The binder covers a patch of beta strands, neighbouring loops and a short helix, a surface that mixes aromatic, aliphatic and charged side chains. It belongs to an Ig-fold domain-containing beta-mannosidase protein from an Acidobacteriota bacterium. All structures and binding effects here are computed, and none has been measured.

Target sequence: MMFSRPEIKTEITAGEKGFKITLATDKVAKAVFLSGLSEEGRFVDNYFNLVPGKKTEIEFRANSKMSADEFRKKLKVRSLVDAFL

The starting design is a 90-residue minibinder: SLKDVIKRVAKKLAPDFRKSLLKVVKKQNKAGKKVTLKTLDPDVYLSVFHTYVMKAHEEAEEEMGKGVDPEDILFEFKKAARAEIKKAEQ

Predicted starting complex, target first:
């Protein structure tokens, strides 16, 4: 029987100096990390767990102006579990 | 270069990762569990691995003075960590 992966939903909204990423999951998602934007700025927090029924908010501080669409296209959501195994 | 910094940080921290795993193995065996690095609970292994990936990322960003992609950290640390684990199994 194949083990199914967590489905992680993201919502992106404009923040004061970048973007706010709100993440929710249907199953426990361990060691989640955000990537793909190291040239554009920094995530204030990274490497976290997601628990069903709770939303997690992560701030991204952009180095310069960028659109939400550009941000969304570059954003990657990964888990160390998937990358490790 | 960024790649050189990440490689150096990863190679610096991988031995500490190995030592931390061996301490967990030793502690569990003192408690009567018959484990090795190969049979250690994957969740325990992942927890220690996660800690050292975070340390490597922080050190790399501190040295570079700018954001570093976690994918680059993961690639280099995974390689260095695997090499260190192989040494401990000999």
């Amino acid at each position: 029987m194949m083990f199914s992966r967590p489905e992680i939903k993201t919502e992106i909204t404009a923040g004061e100096k970048g973007f706010k990423i709100t993440l929710a999951t249907d199953k426990v998602a361990k060691a989640v990390f955000l990537s793909g934007l190291s040239e554009e700025g920094r995530f204030v927090d990274n490497y976290f767990n997601l628990v069903p029924g709770k939303k997690t908010e992560i701030e991204f501080r952009a180095n310069s102006k960028m659109s939400a669409d550009e941000f969304r296209k570059k954003l990657k959501v990964r888990s160390l579990v998937d990358a490790f195994l | 270069s960024l790649k050189d910094v990440i490689k150096r940080v990863a190679k610096k921290l991988a031995p500490d990762f190995r030592k931390s795993l061996l301490k967990v193995v030793k502690k569990q065996n003192k408690a009567g569990k018959k484990v090795t690095l190969k049979t250690l609970d994957p969740d325990v292994y992942l927890s220690v691995f996660h800690t050292y990936v975070m340390k490597a990322h922080e050190e790399a960003e501190e040295e570079m003075g700018k954001g570093v992609d976690p994918e680059d950290i993961l690639f280099e640390f995974k390689k260095a960590a695997r090499a260190e684990i192989k040494k401990a199994e000999q």

Each variant mutates the binder and is compared with the baseline, the best design so far. The starting design has no reliable predicted placement on the target.

What happens on changing histidine 57 to isoleucine, in the second helix? The variant ranks worse. Neither it nor the baseline docks convincingly, so contacts cannot explain the difference.

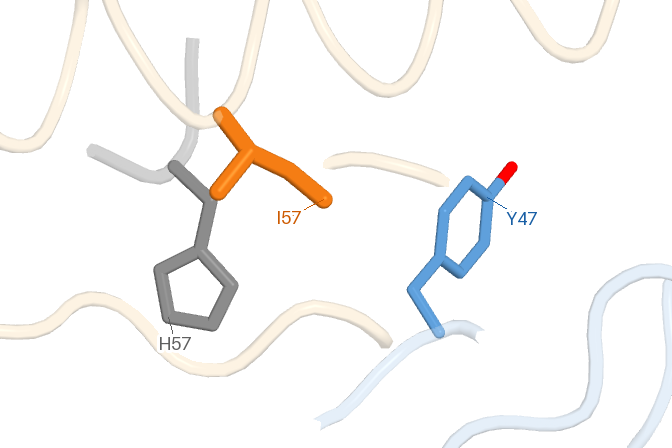
Histidine 57 to isoleucine beside target Tyr47, with the old side chain gray, the new one orange and target residues blue. In every panel, a dashed line is a polar contact in that particular model; the description keeps to bonds found in a majority of the models.

How does proline 70 to isoleucine fare in the third helix? It is inferior by the score. The binder's placement remains uncertain, leaving no dependable contacts to compare.

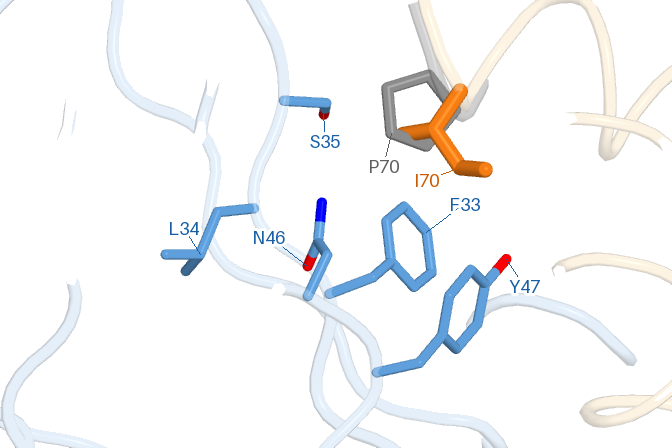
Proline 70 to isoleucine, with target Phe33, Ser35 and Tyr47.

What does glycine 67 to alanine do in the loop between those helices? Predicted binding is improved, and this becomes the baseline. The binder now has a credible pose, with Ala67 resting against the target's Ser38 and Arg42. The added methyl group may supply a small packing surface while restricting a flexible loop.

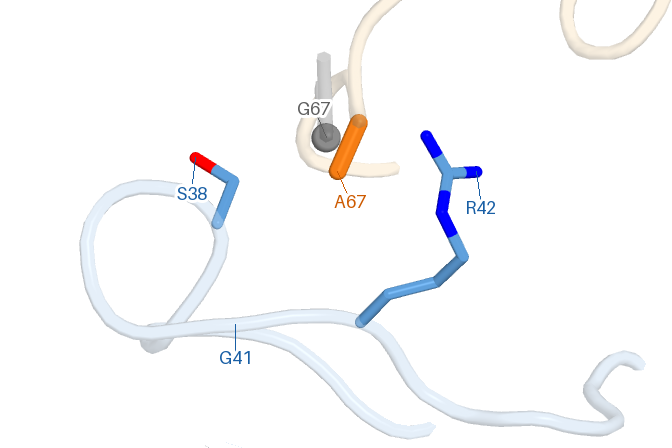
Glycine 67 to alanine, with target Ser38, Gly41 and Arg42.

What follows from lysine 78 to alanine, in the third helix? This ranks worse. Lys78 hydrogen-bonds to the backbone of target Ala83, which the short alanine only grazes. Contacts shift elsewhere too: binder Asp43 meets target Lys30, for instance, while binder Glu61 loses its salt bridge to target Arg42. A long hydrogen-bond donor seems useful at position 78.

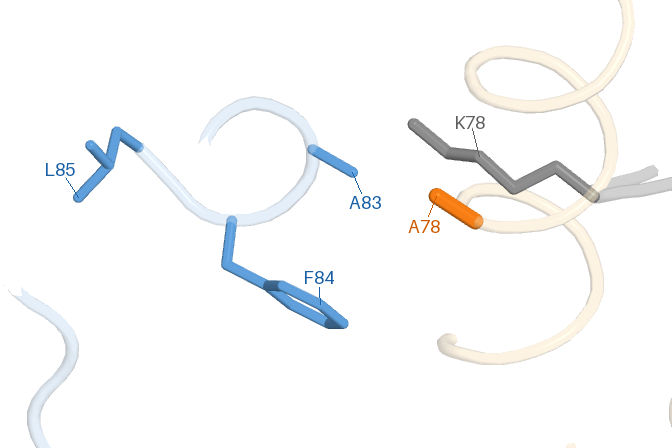
Lysine 78 to alanine, with target Ala83, Phe84 and Leu85.

How does proline 70 to leucine compare? Predicted binding is greatly reduced. Pro70 nestles against the target's Phe33, Ser35 and Tyr47, whereas the variant has no reliable pose. Leucine is nonpolar too, but probably projects too far for this space.

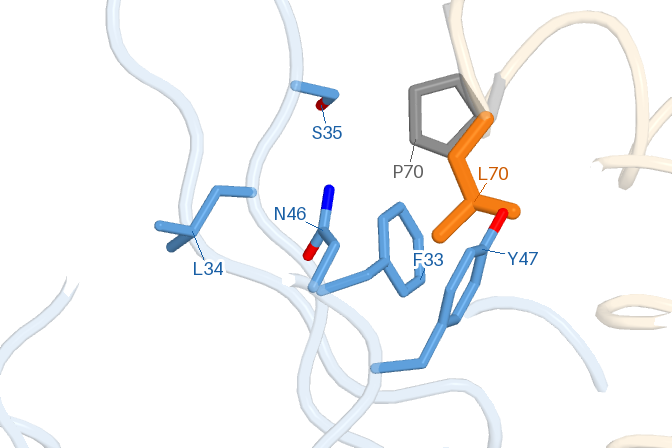
Proline 70 to leucine, laid onto the earlier design's pose, with target Phe33, Ser35 and Tyr47.

What comes of pairing lysine 66 to asparagine with aspartate 69 to lysine, both in the loop? The pair is far inferior by the score, and docking becomes uncertain. Lys66 only brushes target Arg42, but Asp69 lies against target Ser35 and hydrogen-bonds to the backbone of Gly36. Replacing that short acid with a long base is the likelier cause, though neither mutation is tested alone.

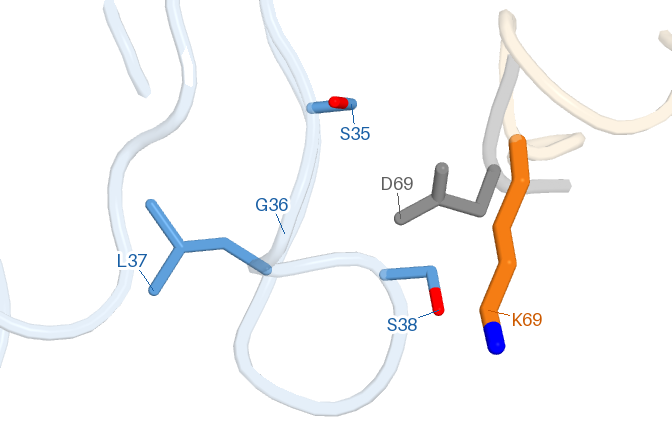
Aspartate 69 to lysine, with target Ser35, Gly36, Leu37 and Ser38.

What about proline 42 to lysine, in the second helix, with alanine 67 to glycine? The variant ranks worse and lacks a dependable placement. Binder Pro42 has no lasting target contact, while Ala67 touches the target's Ser38 and Arg42. Losing that methyl group fits the earlier result with glycine, although the new lysine may contribute.

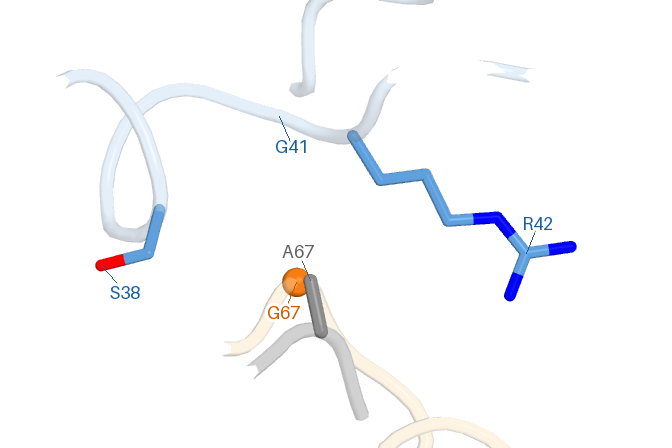
Alanine 67 to glycine, with target Ser38, Gly41 and Arg42.

How does proline 70 to leucine behave alongside lysine 78 to isoleucine? Predicted binding is sharply reduced, with no trustworthy pose. Leucine again replaces the compact ring beside target Phe33, and isoleucine cannot make lysine's hydrogen bond to target Ala83. Leu70 alone already unsettles the complex, so the share due to Ile78 is unknown.

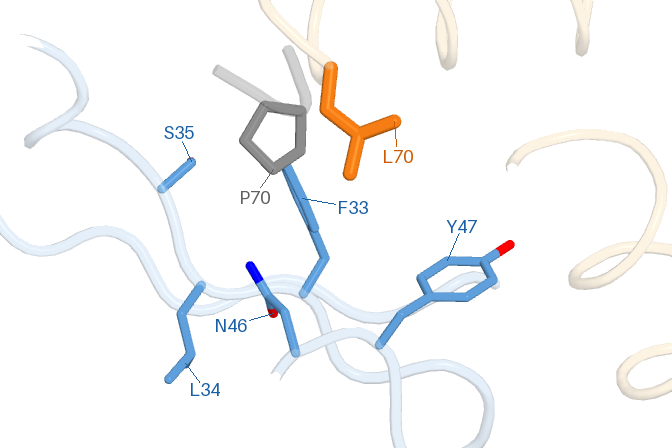
Proline 70 to leucine, with target Phe33, Ser35 and Tyr47.

What is the effect of leucine 46 to aspartate, in the second helix? It ranks far worse. Leu46 sits against the target's Leu80 and Val81, and with aspartate the binder no longer finds a convincing position. Burying a charge against these nonpolar side chains is probably costly.

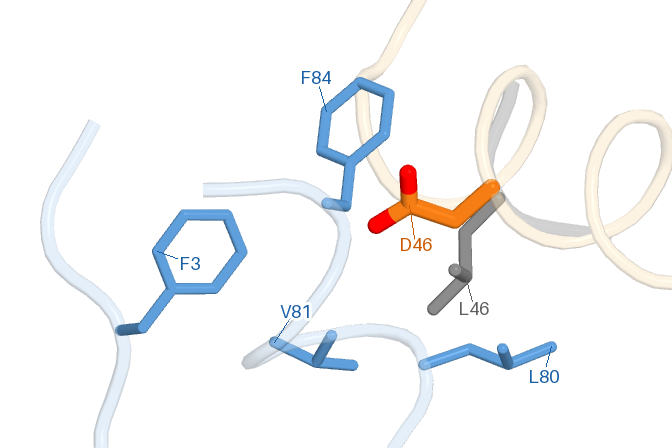
Leucine 46 to aspartate, laid onto the earlier design's pose, with target Leu80, Val81 and Phe84.

Where does histidine 57 to arginine, combined with proline 70 to isoleucine, leave the design? It is much inferior by the score and has no reliable pose. His57 both packs against and hydrogen-bonds to target Tyr47, a ring that Pro70 also touches. Two bulkier side chains may crowd it, but their effects cannot be separated.

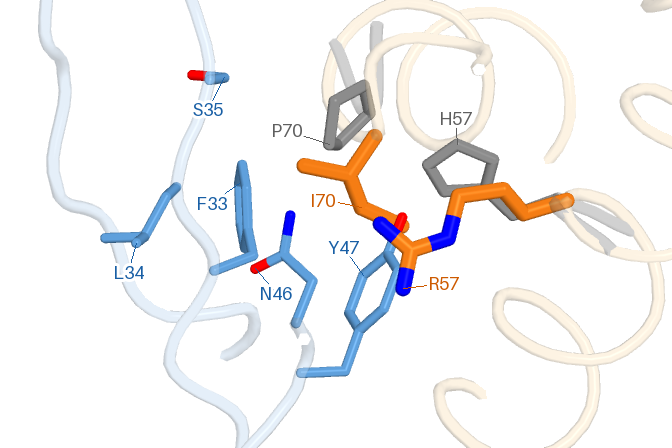
Proline 70 to isoleucine and histidine 57 to arginine, laid onto the earlier design's pose, with target Phe33, Ser35 and Tyr47.

What does methionine 54 to lysine bring to the second helix? Predicted binding is improved, and the mutation is carried forward. Like methionine, lysine lays its carbon chain against target Tyr47, but it also forms a salt bridge with target Asp45, which plausibly explains the gain. Elsewhere, binder Leu46 reaches target Phe84, while some contacts go, including Asp69's hydrogen bond to target Gly36.

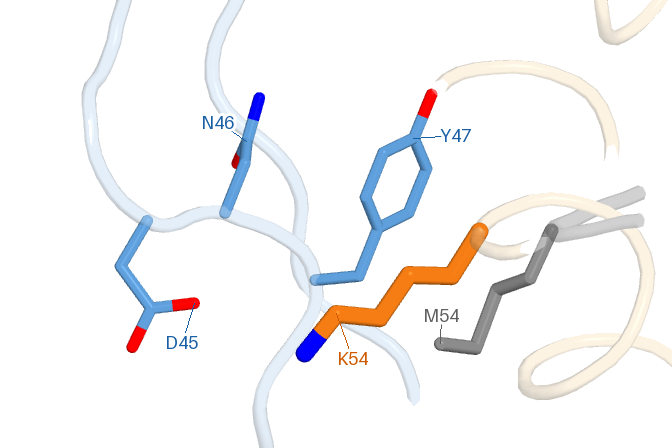
Methionine 54 to lysine, with target Asp45, Asn46 and Tyr47.

How do tyrosine 45 to arginine, leucine 46 to tryptophan and phenylalanine 49 to methionine fare together? This second-helix variant ranks worse. Positions 45 and 49 both give up target Phe84, though Met49 still touches Leu80. Trp46 keeps target Val81 and reaches Leu85, but loses Ala31, Leu80 and Phe84. Binder Lys78 picks up Phe84, yet thinner nonpolar packing on the target's helix probably outweighs this.

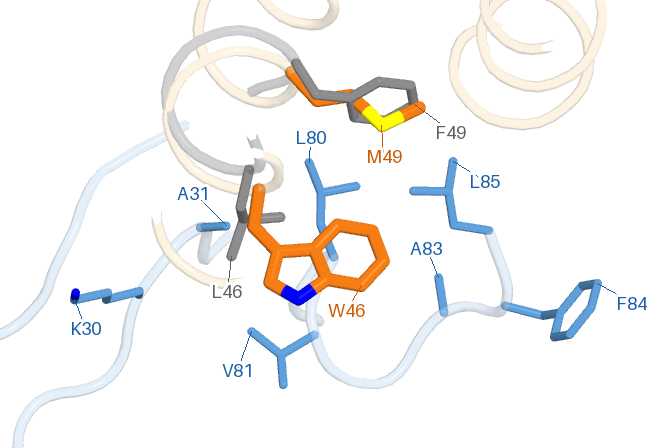
Leucine 46 to tryptophan and phenylalanine 49 to methionine, with target Ala31, Leu80, Val81 and Phe84.

What results from proline 15 to valine, proline 70 to alanine and arginine 82 to leucine? The variant is superior by the score, and all three enter the baseline. Positions 15 and 82, in the first and third helices, make no persistent target contact before or after. Ala70 preserves proline's packing on target Phe33 and Ser35, and binder Asp69 regains its hydrogen bond to target Gly36, while binder Asp43 loses its packing on target Lys30. Alanine evidently fits, but the gain could also come from more regular helices, so no single mutation earns the credit.

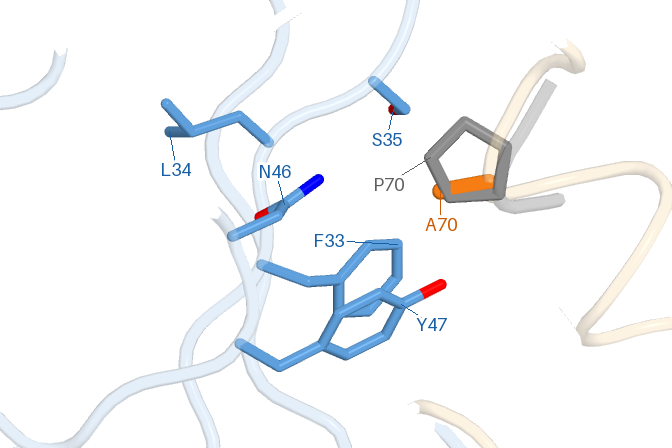
Proline 70 to alanine, with target Phe33, Ser35 and Tyr47.

What happens with serine 47 to glutamate and histidine 50 to arginine, in the second helix? The pair ranks better and is kept. Binder Glu47 hydrogen-bonds to target Asn49, where serine had no stable contact. Arg50 retains histidine's packing on target Ala31 and Tyr47 and adds a hydrogen bond to the Tyr47 backbone, while giving up Phe48 and Leu80. Binder Leu46 also trades target Val81 and Phe84 for Lys30. The longer polar side chains appear to repay these losses, though their separate contributions are unknown.

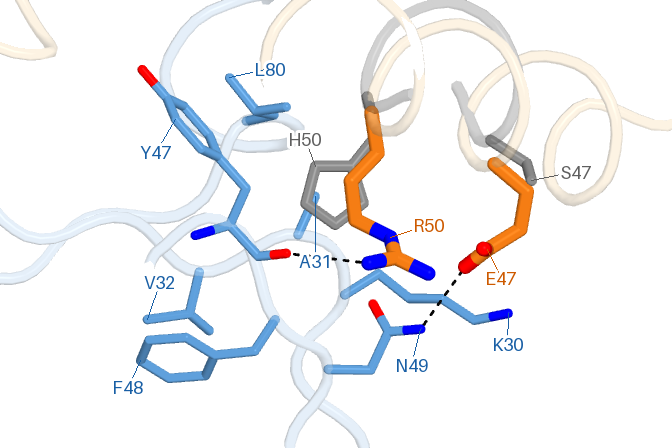
Histidine 50 to arginine and serine 47 to glutamate, with target Ala31, Tyr47 and Asn49.

How does the binder respond to valine 53 to tyrosine, lysine 54 to tyrosine and alanine 67 to asparagine? Predicted binding is heavily reduced, and the pose becomes unreliable. Val53 and Lys54 both lean on target Tyr47, where two new rings may be too bulky, and tyrosine cannot form the salt bridge to target Asp45. Asparagine also enlarges the small residue facing target Ser38 and Arg42. Any of these could be responsible.

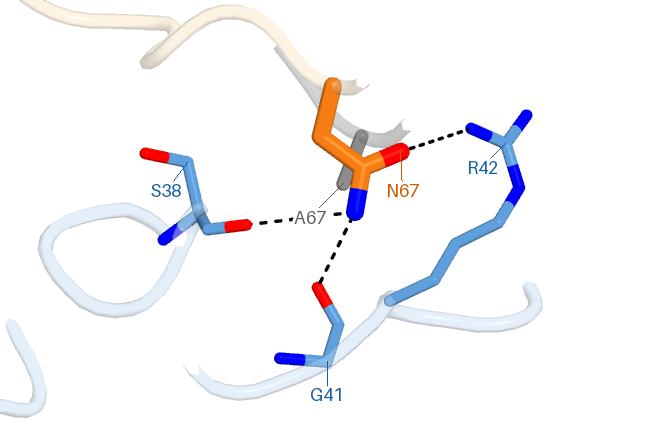
Alanine 67 to asparagine, with target Ser38, Gly41 and Arg42.

What about leucine 46 to tyrosine, lysine 54 to asparagine and leucine 74 to phenylalanine? The combination ranks far worse. Tyr46 keeps target Lys30 and exchanges Ala31 for Leu80, while Asn54 still touches target Tyr47 but loses the Asp45 salt bridge. In the third helix, Phe74 adds target Tyr47 and Ala83 to leucine's contacts with Phe33 and Leu80. Extra packing is therefore no guarantee of a better rank, and the missing charge pair is one plausible cause among several.

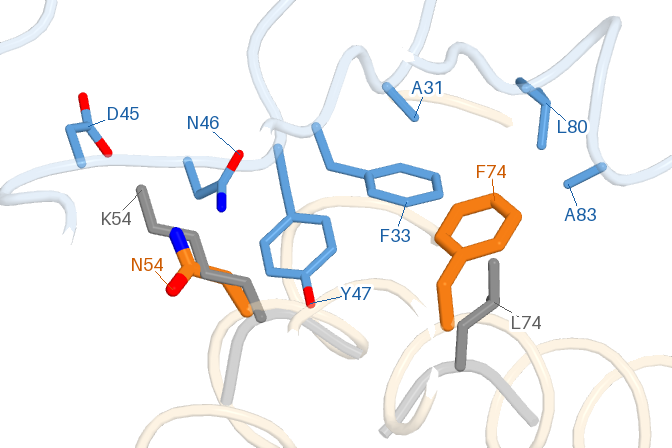
Leucine 74 to phenylalanine and lysine 54 to asparagine, with target Phe33, Asp45, Tyr47 and Leu80.

The best design overall carries Val15, Glu47, Arg50, Lys54, Ala67, Ala70 and Leu82. It ranks far better than the start and has a confidently predicted interface: SLKDVIKRVAKKLAVDFRKSLLKVVKKQNKAGKKVTLKTLDPDVYLEVFRTYVKKAHEEAEEEMGKAVDAEDILFEFKKAALAEIKKAEQ

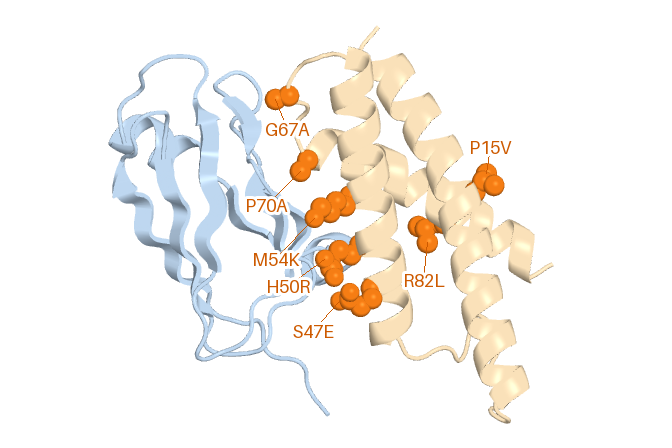
The final complex, with the target pale blue, the binder pale orange and side chains that differ from the start as orange spheres.

The predictions favor a binder that surrounds the target's Tyr47 and Phe33 with closely fitting side chains: Arg50, Val53, Lys54 and His57 at the tyrosine, Glu71 and Leu74 at the phenylalanine, and a compact residue at 70 touching both. Nonpolar Phe49 covers target Leu80 and Phe84, Leu46 rests on target Lys30 and Ala31, and a small alanine at 67 meets target Ser38 and Arg42.

Around this core, they favor polar groups with definite partners. Binder Lys54 pairs with target Asp45, Glu71 with target Arg78 and Ser35, and Glu47 with target Asn49, while Arg50, Asp69 and Lys78 bond to the target's backbone. They disfavor leucine or isoleucine at 70, aspartate at 46, glycine at 67 and alanine at 78. Larger aromatics at 46, 53, 54 and 74, and charge reversal at 69, also look unpromising, although that evidence comes only from combined mutations.